# An antibody interface with a Sel1 repeat protein

The target was a Sel1 repeat family protein from Plectus sambesii.

Target sequence: MYGMGKGVPQSDEEAVKWSRKAAEQGYAEAQFIMGMMYQEGKGVPQSDEEAVKWYKKAAGQGLAEAQANLGVMYQNGQGVPRSDEEAVKWYKKAAGQGLAEAQAYLALINMEKPGDQ

Starting Fv, with heavy (HC) and light (LC) chains each numbered sequentially: VH: EVQLVESGGALVQPGRSLRLSCAASGFTFSNYIMHWVRQAPGKGLEWVSGIIGSGDTIGYADSVKGRFTISRDNAKNSLYLQVNSLRAEDTALYYCVKTELEETSSGIVFFYLDYWGQGTLVTVSS VL: DIVMTQFPLSLPVTPGEPASISCRSSQSVLFSSGNTYLDWYLQKPGQSPQLLIYLYSNRFSGVPDRFSGSGSGTDFTLKISRVEAEDVGVYYCMQSYKGYTFGQGTRLEIK

Computed backbone of the complex, before any changes:
């Protein structure tokens, strides 16, 4: 319950408060939401390093969406050193769960190689 | 020219197994996501399973999990579907389907099911 | 599996009249990147399915502008502003967000 009980949160700060509680209890979807809120600076100060920490927790539990976003963080060097190898590793995990976004990221990373066009 | 030729469909009794095959040509097979999609007589389309170029499965429809296994052999340009413990509701024409990736001039990237084989018929009847 | 539900399943239309087909997904098909993974396919009699609309609202190359798609994260609509004889067939919505799931199909017929 990401602060979405009977009502909607009145602010991003209230949404973060409820999402953090669930994320600290180990709910992967809430951990993914915490990662996005830090990445965007919604209800918390923006931090790619904090986003990666939360994405790693959700991705480690097998959440495909978090695996895809973690791959993006590695591909762009956001909150971690840039690494196409790590990005592909995480994209493959998400794509192997059927996530179309990760399949697209894999295709695009191959298209960007020099001479592979 | 893209070609997808399915084979291995047959009339079988419930509980039996078949191996469906799809021979691909006219494109670099290992670069493309491939799918099996089925259509029961007079019914709609049902996705069965998909597999990315590297050989990792995308997944299975709930109706076939634990009974069907998708695989590919990129050296032979071939896609396979092992269909076990067949049931009457598995009766269908099974299509081998190629996925295409396009990027528009505005930078939008999307996949779509661009080429379908003629299908191979599996009939499960007691 | 993400379940796709189409309405109506049968759609008789007078030539020249508009048509509207609804599709609902059992969960959101909007990814956090902003991509909405809902496509529309048409299977004409005796033919393989062909793409009409990708990413819920974009017409595929060569598709007439009388076709349009709209929607949100779970509720989608395909509209044909003026039905022509060549439009007969079975229309499928399909999610491609995670795995693939087709709707039941909507058979459009000229009456």
């Amino acid at each position: 319950m990401y602060g979405m009980g009977k009502g909607v949160p009145q602010s991003d700060e209230e949404a973060v408060k409820w999402s953090r509680k669930a994320a600290e209890q180990g709910y992967a979807e809430a951990q993914f939401i915490m990662g996005m809120m830090y990445q965007e600076g919604k209800g918390v100060p923006q931090s790619d390093e904090e986003a990666v920490k939360w994405y790693k927790k959700a991705a480690g539990q097998g959440l495909a969406e978090a695996q895809a976003n973690l791959g993006v963080m590695y591909q762009n060097g956001q909150g971690v050193p840039r690494s196409d190898e790590e990005a592909v590793k995480w994209y493959k995990k998400a794509a192997g769960q059927g996530l179309a976004e990760a399949q697209a990221y894999l295709a695009l990373i191959n298209m960007e190689k020099p001479g592979d066009q | 020219e893209v070609q997808l030729v399915e084979s291995g469909g047959a009339l079988v009794q419930p509980g039996r197994s078949l191996r469906l095959s799809c021979a691909a040509s006219g494109f670099t097979f290992s670069n493309y996501i491939m799918h099996w999609v089925r259509q029961a007589p007079g019914k709609g389309l049902e996705w069965v399973s998909g597999i990315i170029g590297s050989g990792d499965t995308i997944g299975y429809a709930d109706s076939v999990k634990g009974r069907f296994t998708i695989s590919r052999d990129n050296a032979k340009n071939s896609l396979y579907l092992q269909v076990n413990s067949l049931r009457a509701e598995d009766t269908a024409l099974y299509y081998c389907v190629k996925t295409e990736l396009e990027e528009t001039s505005s930078g939008i990237v999307f996949f779509y099911l661009d080429y379908w084989g003629q299908g191979t018929l599996v009939t499960v009847s007691s | 599996d993400i379940v796709m539900t189409q309405f109506p399943l049968s759609l008789p239309v007078t030539p020249g009249e508009p048509a509207s087909i609804s599709c609902r997904s059992s969960q959101s098909v909007l990814f956090s990147s902003g991509n909405t993974y809902l496509d529309w396919y048409l299977q004409k009699p005796g033919q393989s399915p062909q793409l009409l609309i990708y990413l819920y609202s974009n017409r595929f190359s060569g598709v007439p502008d009388r076709f349009s798609g709209s929607g949100s994260g779970t509720d989608f609509t395909l509209k044909i502003s003026r039905v022509e004889a060549e439009d007969v067939g079975v229309y499928y919505c399909m999610q491609s967000y995670k795995g693939y799931t087709f709707g039941q199909g909507t058979r459009l017929e000229i009456k």

Every structure and binding outcome here was computed, not measured.

## The aromatic side chains

The first candidate paired LC Y37I with LC Y97F, which in silico lowered affinity sharply. LC Y37, in CDR-L1, had rested against target A100 and E101 and hydrogen-bonded to E101, while LC Y97, in CDR-L3, had hydrogen-bonded to target E65. Neither new side chain could donate a hydrogen bond to a glutamate, a plausible cause, though the two effects could not be separated. The starting design remained the current lead.

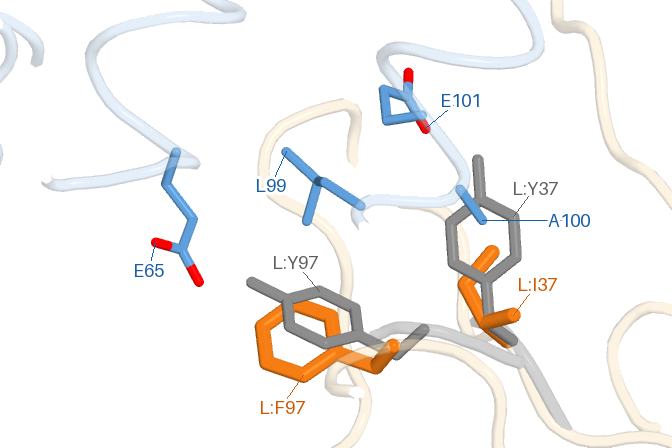
LC Y37I and Y97F laid onto the earlier pose near target E65, L99, A100 and E101, with old side chains gray, new ones orange and target residues blue. These views use one predicted model apiece and draw its polar contacts as dashes; the text follows the consensus of the predictions, so the two can differ.

For HC F111A, the predicted outcome against the current lead was a large loss. This CDR-H3 ring had lain across target Q103, A104 and A107, and with alanine no reliable binding pose emerged. Small helix residues leave room for a bulky partner, and a methyl group probably could not fill that space.

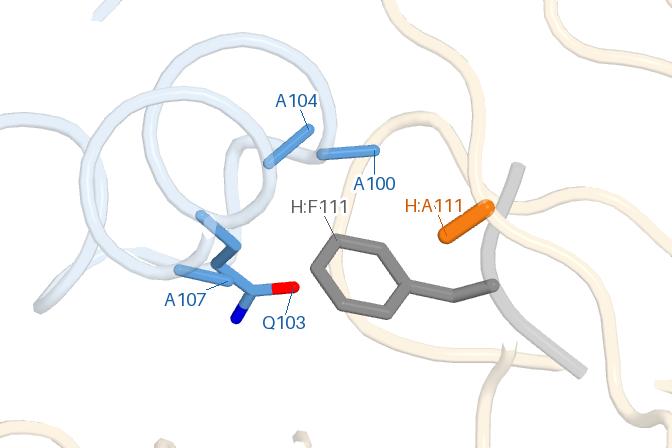
HC F111A beside target A100, Q103, A104 and A107.

With HC F111A and LC F31A together, computed affinity declined steeply. Besides the HC ring, this candidate gave up a CDR-L1 phenylalanine that had touched target E65, L99 and E101, and it could not be placed with confidence. Since HC F111A was damaging alone, the result said little about LC F31A.

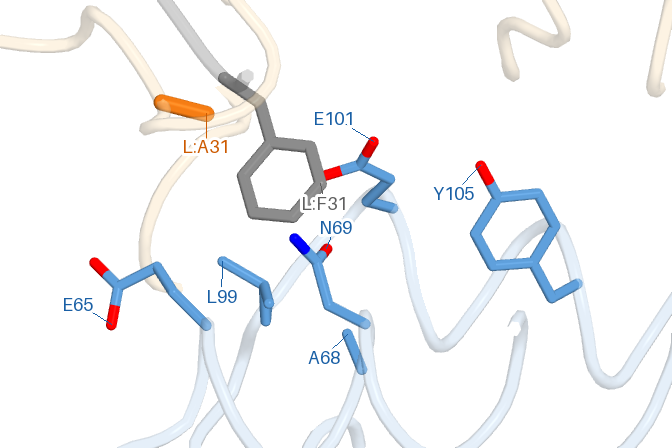
LC F31A with target residues including E65, L99 and E101.

Introducing LC F31L alone was predicted to weaken binding greatly. Leucine kept the position hydrophobic but put a branched side chain where the flat ring had met target E65, L99 and E101. Its shape may have fitted poorly, but there was no dependable model of the complex to show why.

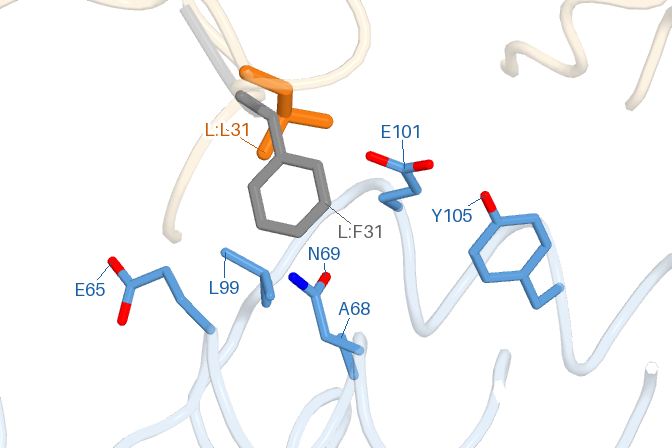
LC F31L with target residues including E65, L99 and E101.

In silico, LC Y37L with LC K98Q also lowered affinity markedly. Leucine could not reproduce the tyrosine's hydrogen bond to target E101, and glutamine shortened and neutralized a CDR-L3 side chain that had leaned on target Q97. The pose was uncertain, and either replacement could have been responsible.

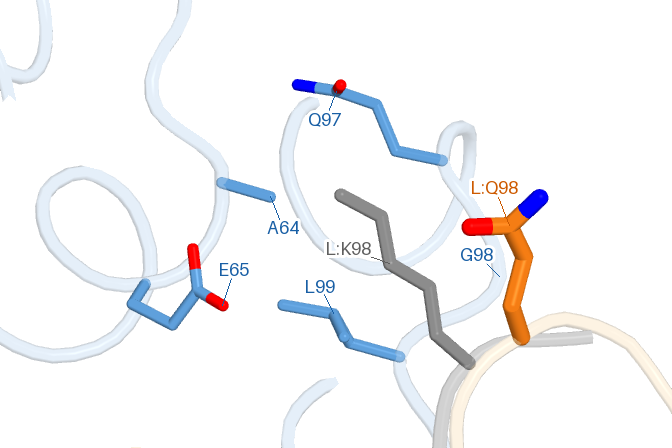
LC K98Q near target Q97, G98 and L99.

The modelled outcome for LC F31Y with LC S32D was another heavy loss. Tyrosine added a hydroxyl to the ring beside target E65 and E101, while aspartate replaced a serine that had only grazed target F32, M36 and N69. Crowding, or a negative charge near those glutamates, might have hurt, but no trustworthy pose emerged to decide it.

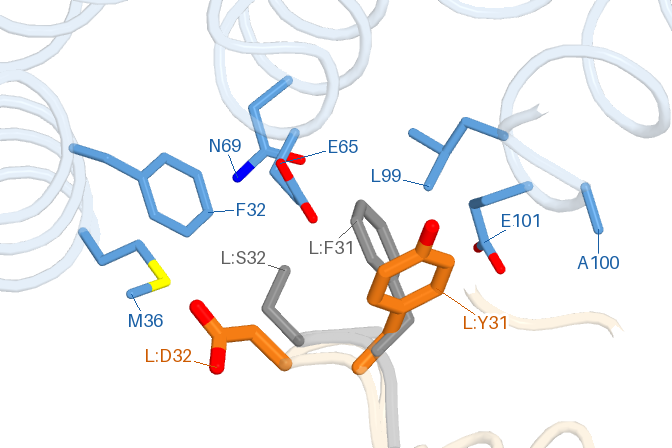
LC F31Y and S32D laid onto the earlier pose, with target residues including F32, M36, E65, N69 and E101.

## Along the target helix from A100 to M111

The candidate carrying HC V109N and LC Y37L fell far below the current lead in computed affinity. HC V109, in CDR-H3, had made a hydrophobic contact with target L108, for which polar asparagine seemed ill suited. LC Y37L again removed a hydrogen-bond donor to target E101, so the blame could not be assigned. No convincing pose was found, and the starting design stayed in place.

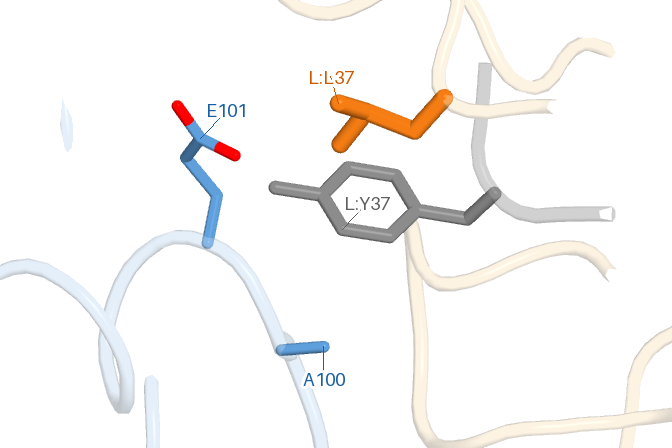
LC Y37L beside target A100 and E101.

Introducing HC E103K was predicted to raise binding. The CDR-H3 glutamate had only brushed target M111, whereas lysine settled against target L108. Its longer hydrocarbon stem probably suited the leucine, and the charge reversal may have helped against a glutamate-rich target.

Elsewhere, HC N31 reached target M111, HC I33 met target A107, and HC S54 hydrogen-bonded to target N110. In exchange, HC I58 lost its backbone hydrogen bond to target G98, and HC F111 left target Q103. This candidate became the current lead.

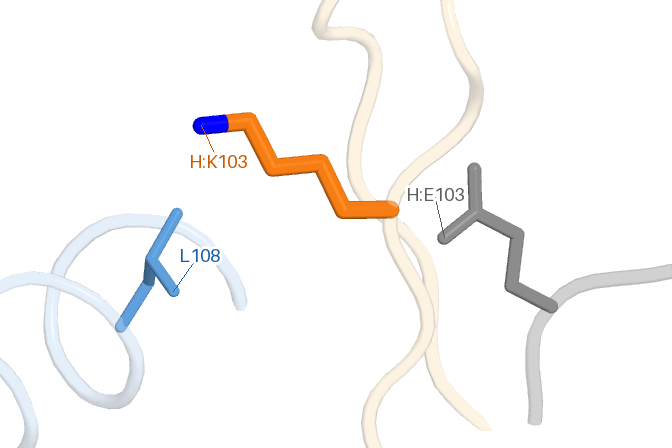
HC E103K beside target L108, with the old binder laid onto the new pose.

Added to that lead, LC Y37F and LC Y100V lowered affinity sharply in silico. Phenylalanine still lay against target A100 and E101 but lacked the hydrogen bond to E101. In CDR-L3, LC Y100 had both packed against and hydrogen-bonded to target Q103, whereas valine made no lasting contact. The recently gained contacts of HC N31, I33 and S54 also vanished. Either tyrosine, or both, may have mattered.

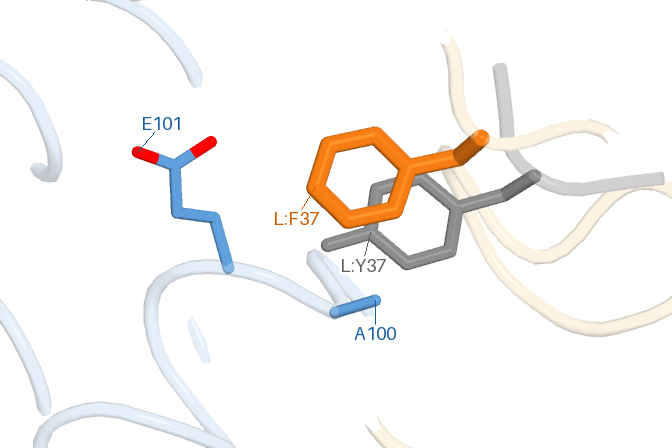
LC Y37F beside target A100 and E101.

For HC D56G with LC Y37F, the predicted outcome was a large loss. HC D56, in CDR-H2, had been just within reach of target K92, and glycine removed its charge and may have loosened the loop. The complex could not be modelled confidently. The missing LC Y37 hydroxyl was again a suspect, though again not the only change.

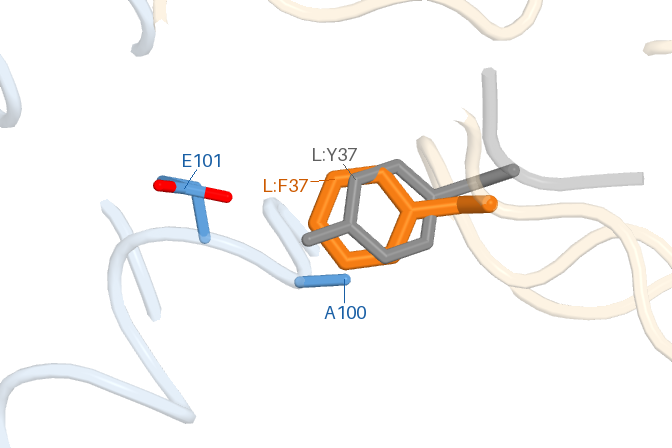
LC Y37F with target A100 and E101.

## Around the target loop at G98 and L99

With HC F111D and LC K98M, computed affinity declined steeply relative to the current lead. In that lead, HC F111 touched target A100 and LC K98 touched target Q97; the candidate had no reliable pose. Burying aspartate against a nonpolar surface would be costly, consistent with the earlier loss on removing this ring. The methionine's share was unknown.

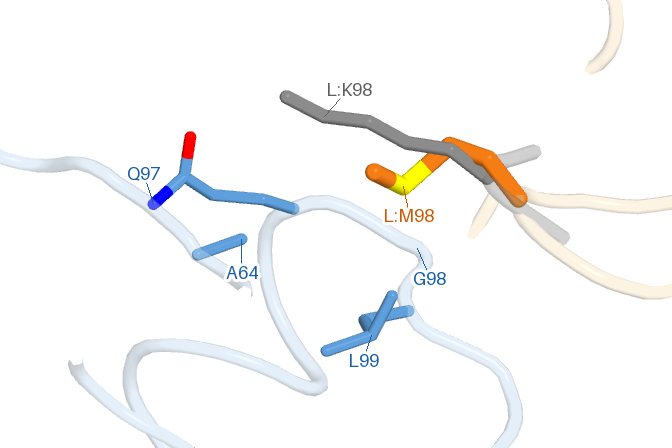
LC K98M near target A64, Q97, G98 and L99.

Introducing LC Y97N was predicted to reduce binding greatly. Tyrosine had hydrogen-bonded to target E65, covered E65 and L99, and shared a backbone hydrogen bond with target A100. Asparagine merely skimmed target L99 and A100, apparently too short to do the same work. New contacts elsewhere, including HC T57 with target L106, did not compensate.

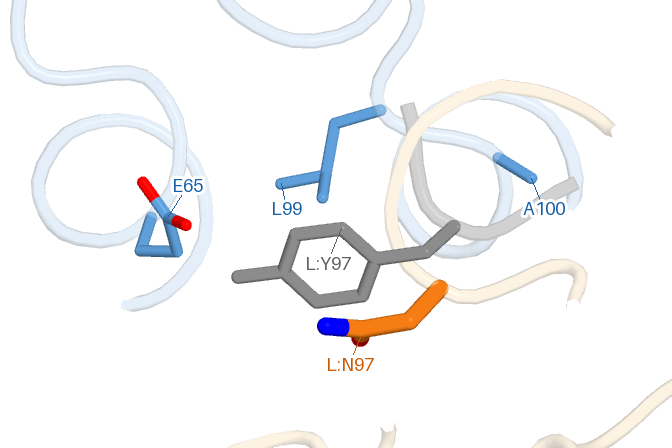
LC Y97N beside target E65, L99 and A100.

In silico, LC F31A with LC F60Y raised affinity. Alanine surrendered the ring's packing against target E65, L99 and E101, keeping only a glancing contact with E101. LC position 60, in CDR-L2, made no persistent target contact with either side chain. Meanwhile HC T57 met target L106, LC Y100 met target A100, and HC I58 left target Q103.

These contacts did not clearly explain the gain, and neither replacement could take sole credit. The LC F31 ring was evidently dispensable in this setting, although leucine had fared badly in the starting design. Both replacements joined HC E103K in the current lead.

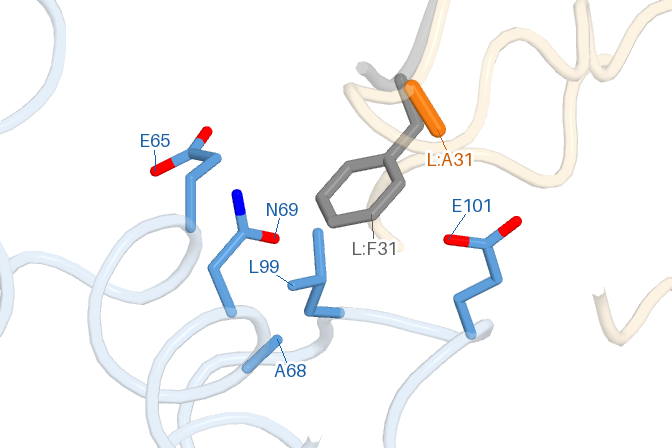
LC F31A near target E65, A68, N69, L99 and E101.

## CDR-H3 and the helix face

For HC T99A with HC V109P, the predicted outcome against the current lead was a gain. HC position 99 had no stable target contact before or after. Proline kept valine's contacts with target Y105 and L108 and added A104, perhaps also stiffening CDR-H3 while keeping it nonpolar.

HC L101 gained target A107 and M111, and HC I58 regained target Q103. Contacts of HC I33 with target Q103 and HC T57 with target L106 lapsed, as did a hydrogen bond from LC S32 to target N69. Both replacements were kept, their separate contributions unresolved.

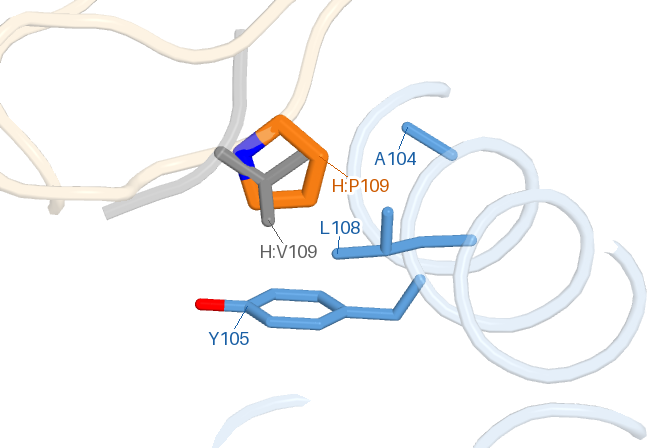
HC V109P beside target A104, Y105 and L108.

## The whole interface

The best design carried HC T99A, E103K and V109P with LC F31A and F60Y. It was predicted to bind far better than the start, through a confidently modelled interface.

Final sequence: VH: EVQLVESGGALVQPGRSLRLSCAASGFTFSNYIMHWVRQAPGKGLEWVSGIIGSGDTIGYADSVKGRFTISRDNAKNSLYLQVNSLRAEDTALYYCVKAELEKTSSGIPFFYLDYWGQGTLVTVSS VL: DIVMTQFPLSLPVTPGEPASISCRSSQSVLASSGNTYLDWYLQKPGQSPQLLIYLYSNRYSGVPDRFSGSGSGTDFTLKISRVEAEDVGVYYCMQSYKGYTFGQGTRLEIK

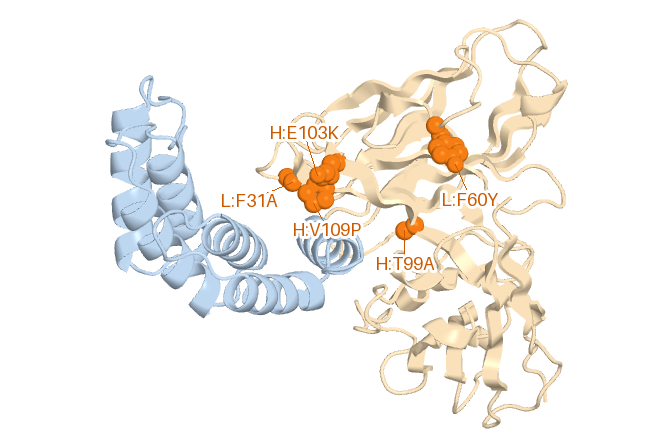
The final complex, with the target pale blue, the binder pale orange and side chains that differ from the start as orange spheres.

The predictions favored nonpolar coverage of the target helix at A104, Y105, A107, L108 and M111, supplied by HC L101, P109, F111 and the stem of K103. Single replacements supported a large ring at HC 111 and lysine over glutamate at HC 103. Alongside, HC S54 hydrogen-bonded to target N110, and HC D56 formed a salt bridge with target K92.

On the LC, they favored tyrosines able to both pack and hydrogen-bond: LC Y97 to target E65, LC Y37 to target E101, and LC Y100 to target Q103. The evidence was firmest for LC Y97, the only one replaced alone. Backbone hydrogen bonds also tied LC Y97 to target A100 and LC G99 to target G98.

The predictions argued against shrinking HC F111 or LC Y97, and against leucine at LC 31, where alanine was accommodated. Less certainly, because these changes came in pairs, they disfavored removing the LC Y37 hydroxyl, making HC 109 polar, or placing an acid at HC 111 or LC 32.